# Mutating a helical minibinder against a Planctomycetia protein

A methionine on a loop of the target meets both a loop and two helices of the starting binder. Around it lie strands bearing charged side chains and, farther along, a glycine-rich loop. The target is a carboxypeptidase regulatory-like domain-containing protein from Planctomycetia, and the binder has 63 residues.

Target: MSQRQLSHTFRISLGIYLLFGSLGLVGCGGGGDTPPLGLVSGKITFDDQPLDDAEVIFQPADGRASAGKTNSSGLYSLAYTMEAKGARIGSHKVTITSARNASGGEGPDTPVAERKELLPAKYHSKSELTAEVKSGSNTINFDLKSK

Starting binder: SRKERFERGFKGMKAYGEKNKPLNMHEFKQKFKKVQPKYIKKYGVTERDVERAIRKLERLVDQ

Co-folded model of the target and the binder:
Amino acid sequence: MSQRQLSHTFRISLGIYLLFGSLGLVGCGGGGDTPPLGLVSGKITFDDQPLDDAEVIFQPADGRASAGKTNSSGLYSLAYTMEAKGARIGSHKVTITSARNASGGEGPDTPVAERKELLPAKYHSKSELTAEVKSGSNTINFDLKSK
Amino acid sequence: SRKERFERGFKGMKAYGEKNKPLNMHEFKQKFKKVQPKYIKKYGVTERDVERAIRKLERLVDQ
Repeated sequence: MSQRQLSHTFRISLGIYLLFGSLGLVGCGGGGDTPPLGLVSGKITFDDQPLDDAEVIFQPADGRASAGKTNSSGLYSLAYTMEAKGARIGSHKVTITSARNASGGEGPDTPVAERKELLPAKYHSKSELTAEVKSGSNTINFDLKSK
Repeated sequence: SRKERFERGFKGMKAYGEKNKPLNMHEFKQKFKKVQPKYIKKYGVTERDVERAIRKLERLVDQ
């Protein structure tokens, strides 16, 4: 290790990098460029059963998508960012996917098995789903069918 | 220990999310996939540990 050169370069880079990292935000402080959002939650079923552990994406025509994940009861809620809940007000194309990778199983955690995509393409890669998000709270459910 | 490596890795994953602002979990997963090999090497974790950390982060975001 080249400790002498690293220590000088490291101090300068660290200081500059931290300051300019904060300055790299184009938006204003206090939440930046968060547009008007509506809160979105709902239930997703597949062949009349709750769809567990599915990803839900609401994509507006112009702007950032919002995403959520269903629980064992098929319930989801959307996040616009890690810090802001909801979705942009307006019309969205909705994508729902059920595929997941295996996780855990080393140590105390319960493993989660891999799952191949269960849903027809019309709910994700060729999505036909749409939704309208209004200000305030929105409950938006999806009843998906294998056929 | 493995638990300690996982916890250090998870803290690093959260810092990555803060630095690469501001993402929903869908965007986070797409971006993180590109750096996953370096993450695994840096923290001495497995691919299954990465997926576990992502799911843990998802749960925190969904609260």

All structures and effects on binding are a model's plausible guesses, not measurements. Each trial mutates the best binder so far, called the parent sequence, and is compared with it.

## Position 55 on helix 3

Q: What does R55K do to the binder?

A: Predicted affinity falls sharply. Binder R55 forms a salt bridge with target D53 and rests against target V112, despite the like charge of target K69 nearby. With lysine, no reliable pose emerges. Charge alone seems insufficient, perhaps because lysine lacks arginine's reach and broad hydrogen-bonding tip.

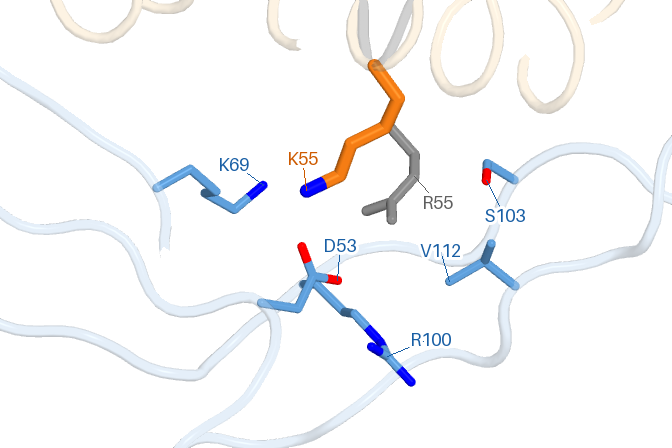
R55K laid onto the parent's pose near target D53, K69 and V112, with the old side chain gray, the new one orange and target residues blue. Here and below, any dashes link polar atoms that lie close in one sampled model; only those that persist from model to model count as bonds in the text.

Q: How does R55L fare?

A: It ranks far worse, and the model cannot place the binder with confidence. Leucine could in principle suit target V112, but it offers nothing to the carboxylate of D53.

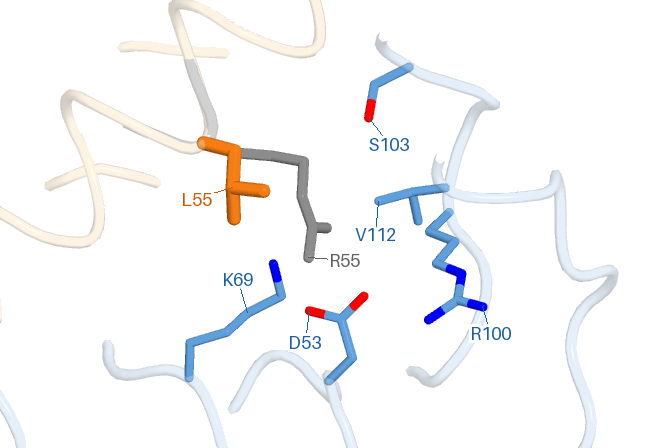
R55L overlaid on the parent's pose beside target D53, K69 and V112.

Q: What follows from R55Q?

A: It is predicted to weaken binding greatly, leaving the docking uncertain. Glutamine can donate hydrogen bonds, but being shorter and neutral it cannot reproduce the salt bridge with target D53.

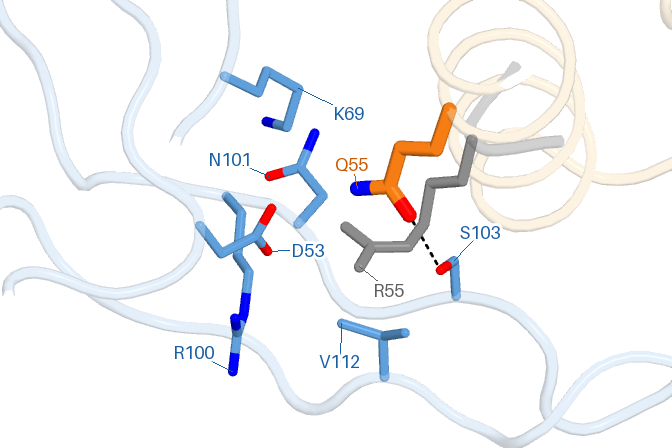
R55Q with target D53, K69, R100 and V112.

## The loop between helices 1 and 2

Q: What is the effect of K21V?

A: The variant is far inferior by the score and has no dependable pose. Binder K21 makes no steady target contact in the parent sequence, so the contacts do not explain this. A beta-branched valine might disturb the loop's shape.

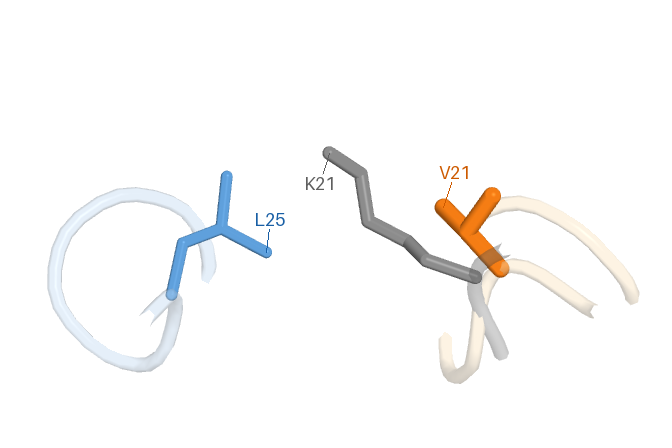
K21V laid onto the parent's pose, with target L25.

Q: How does N24Q compare?

A: Predicted affinity drops steeply. Binder N24 hydrogen-bonds to the backbone of target A65, whereas the glutamine variant finds no convincing placement. The amide is retained, so its exact position probably matters: an extra methylene may carry it past its partner.

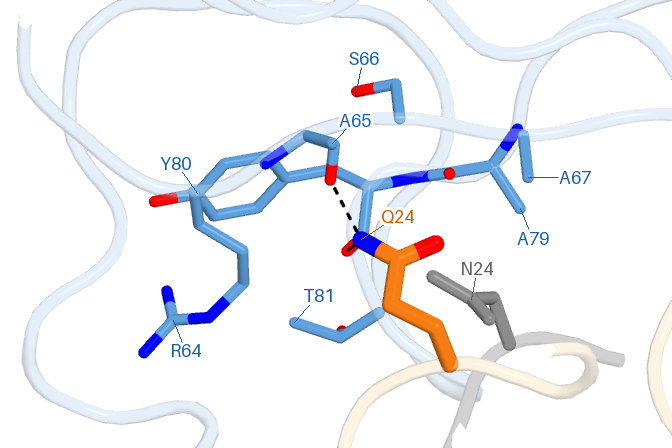
N24Q among target R64, A65, A67 and T81.

Q: What happens with L23Q?

A: It ranks much worse, with no trustworthy pose. Binder L23 pairs backbone to backbone with target M82. Glutamine has the same backbone groups, so the cause is probably indirect; leucine's nonpolar side chain may help hold the loop in position.

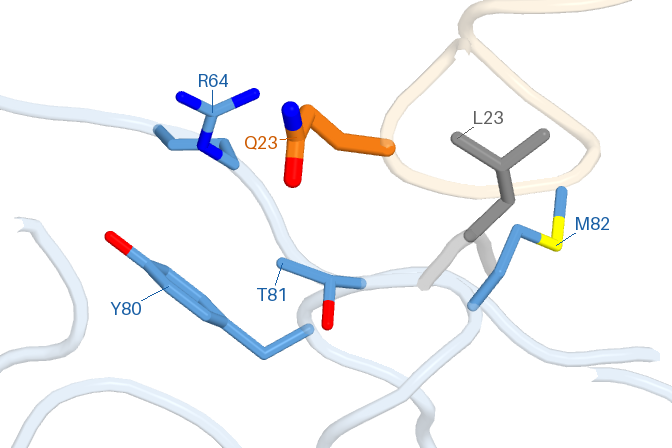
L23Q near target R64, T81 and M82.

## Helix 3, from the strands to the glycine-rich loop

Q: What does R55F do?

A: Predicted affinity falls, though less than with the other replacements here, and the pose is again unreliable. A large, flat ring might partly imitate arginine against target V112, but it cannot pair with D53.

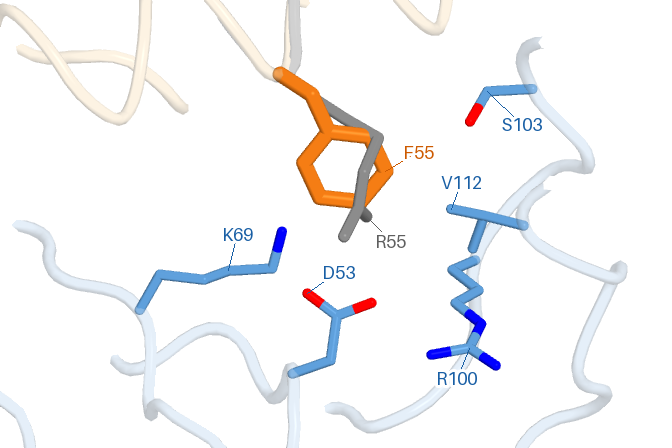
R55F overlaid on the parent's pose near target D53, K69 and V112.

Q: How does R48V perform?

A: It is inferior by the score. Binder R48 lies along target S103 and G104, hydrogen-bonding to their backbones through its side chain and to G104 through its own backbone. Valine touches A102 and S103 but loses these bonds.

The pose shifts: binder R59 gains a salt bridge with target D109, while binder F28 leaves target M82. The weaker hold on the glycine-rich loop and the lost methionine contact may both contribute.

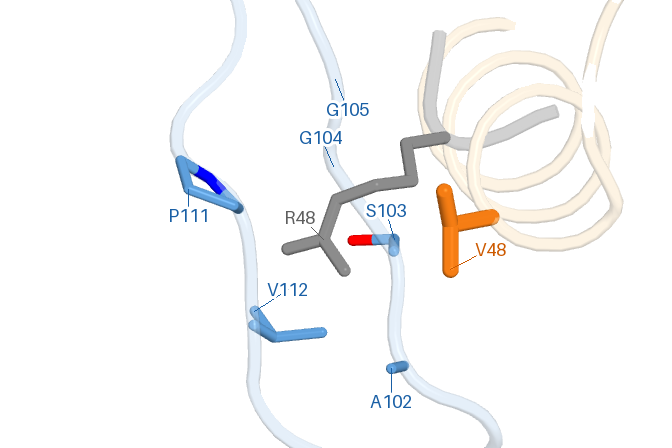
R48V against target A102, S103 and G104.

Q: What comes of R52P?

A: It is predicted to weaken binding, and no clear pose remains. Binder R52 leans on target G104 and D109, forming a salt bridge with the latter. Proline removes that charge and tends to disrupt helices, and this trial cannot separate the two effects.

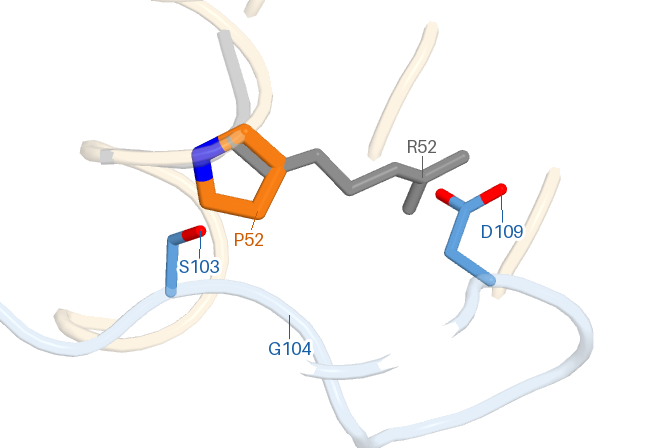
R52P laid onto the parent's pose beside target S103, G104 and D109.

Q: Where does R48H rank?

A: About level with the parent sequence, which is retained. Histidine loses arginine's side-chain hydrogen bonds, but it covers target A102, S103 and G104 and keeps the backbone pairing with G104. As the pose shifts, binder R52 hydrogen-bonds to the backbone of target E106, and binder R59 forms a salt bridge with target D109.

The comparison with valine suggests that staying against G104 matters more than having arginine here.

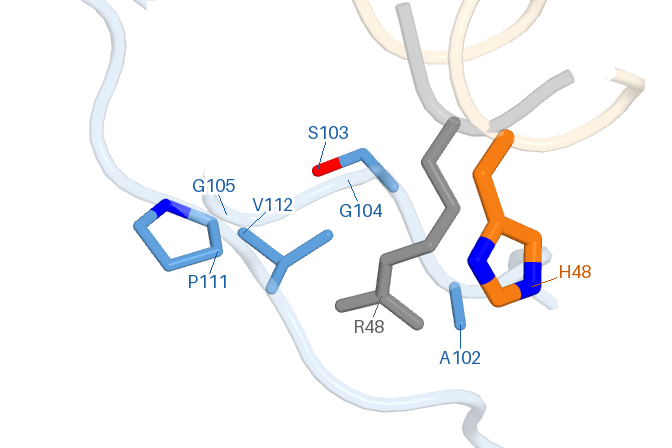
R48H alongside target A102, S103 and G104.

## Helix 1 and the adjoining loop

Q: What is the result of N24V?

A: Binding is predicted to weaken severely, with no settled pose. Valine is close to asparagine in size, but its side chain cannot hydrogen-bond to the backbone of target A65.

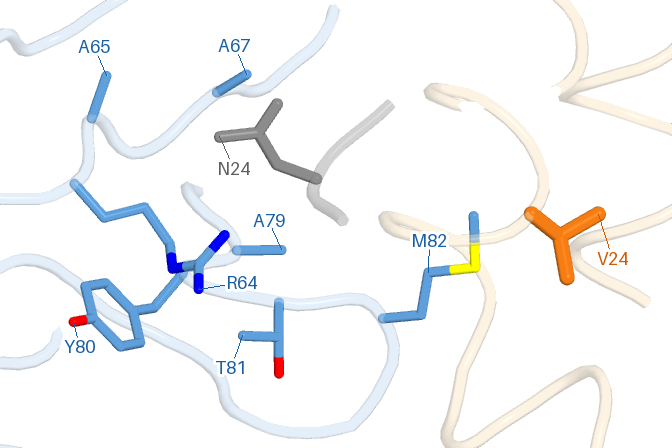
N24V overlaid on the parent's pose near target A65, A67 and T81.

Q: How does G12M fare?

A: Predicted affinity rises, and G12M joins the parent sequence. Neither residue makes steady contact with the target, so the interface offers no explanation. Glycine is a poor helix former, and methionine may stabilize helix 1.

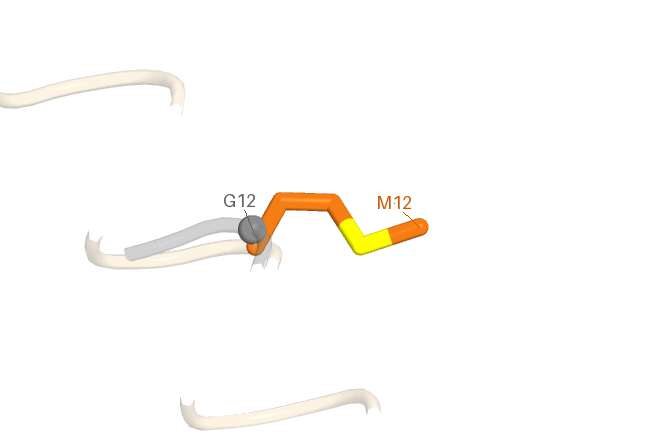
G12M with the old binder laid onto the new pose and no target residue close enough to draw.

Q: What does N24Y do?

A: It ranks far worse, and its placement is doubtful. In the current parent sequence, binder N24 touches target A67 as well as bonding to the A65 backbone. Tyrosine is probably too bulky to do the same. All the replacements tried here are consistent with a need for a short, precisely placed polar group.

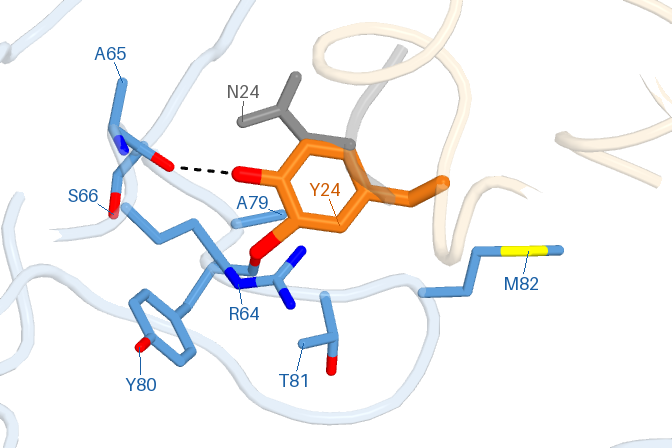
N24Y among target R64, A65, Y80 and T81.

Q: What is the effect of P22D?

A: It is far superior by the score and is carried forward with G12M. Aspartate keeps the backbone hydrogen bond that proline makes to target R64. Next door, binder K21 gains a backbone pairing with target M82, while binder R2 loses a salt bridge with target D109.

Removing proline's constraint may let the loop fit M82 better. A negative charge could also suit the neighborhood of R64, although no salt bridge from D22 appears.

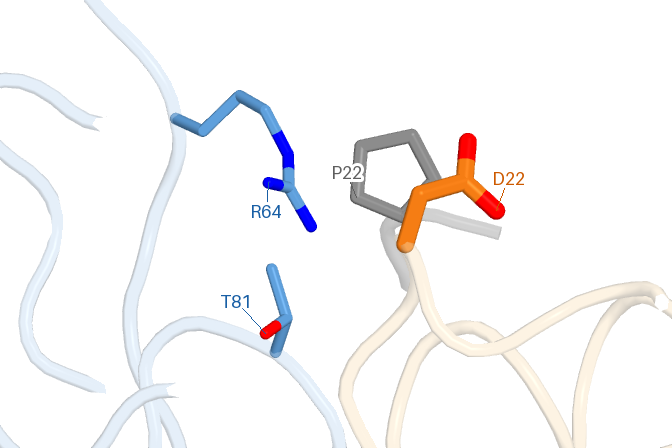
P22D beside target R64 and T81.

## Helices 3 and 1

Q: How does D49E compare?

A: Predicted affinity is essentially unchanged, so the parent sequence keeps D49. Either acid sits near the like charge of target E106, and lengthening the side chain leaves that mismatch in place. Binder E51 loses contact with target A102, at no evident cost.

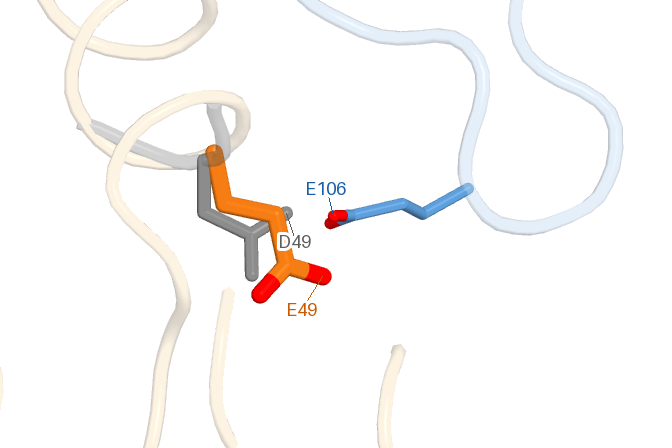
D49E near target E106, with the old binder laid onto the new pose.

Q: What happens with Y16F?

A: It ranks about the same and is not adopted. The pose shifts, but neither ring on helix 1 steadily touches the target. The tyrosine hydroxyl appears dispensable.

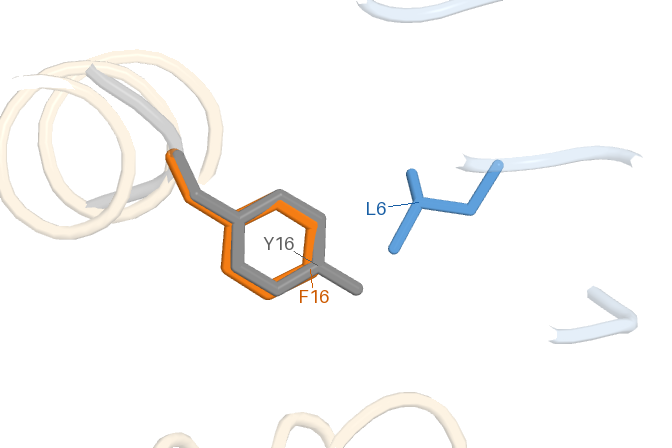
Y16F with target L6, the old binder laid onto the new pose.

## What the target favors

The best design is G12M/P22D, which ranks far better than the start and has a confidently predicted interface.

Final binder: SRKERFERGFKMMKAYGEKNKDLNMHEFKQKFKKVQPKYIKKYGVTERDVERAIRKLERLVDQ

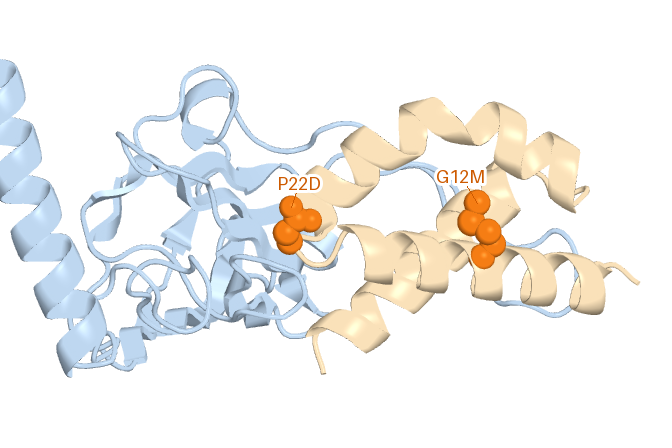
The final complex, with the target pale blue, the binder pale orange and the mutated side chains as orange spheres.

The predictions favor a binder loop that meets the target largely through backbone hydrogen bonds: K21 and L23 to target M82, and D22 to target R64. They prefer aspartate over proline at 22, leucine at 23, and asparagine at 24 to reach the target's A65 backbone. Lysine is favored at 21, where it also forms a salt bridge with target E83 in the final design.

On helix 3, they favor arginine at 55 for target D53 and V112, and R52 facing target D109. Position 48 accepts arginine or histidine, both of which stay against target G104. Away from the interface, methionine is preferred to glycine at 12.

Other modelled contacts are untested by mutation. Binder F28 and V61 give target M82 nonpolar partners, while binder E27, K29 and E58 complement the charges of target R64, E55 and K69, respectively.

The predictions argue against replacing binder R55 or N24, even with close chemical relatives, and against valine at 21 or 48, glutamine at 23 and proline at 52.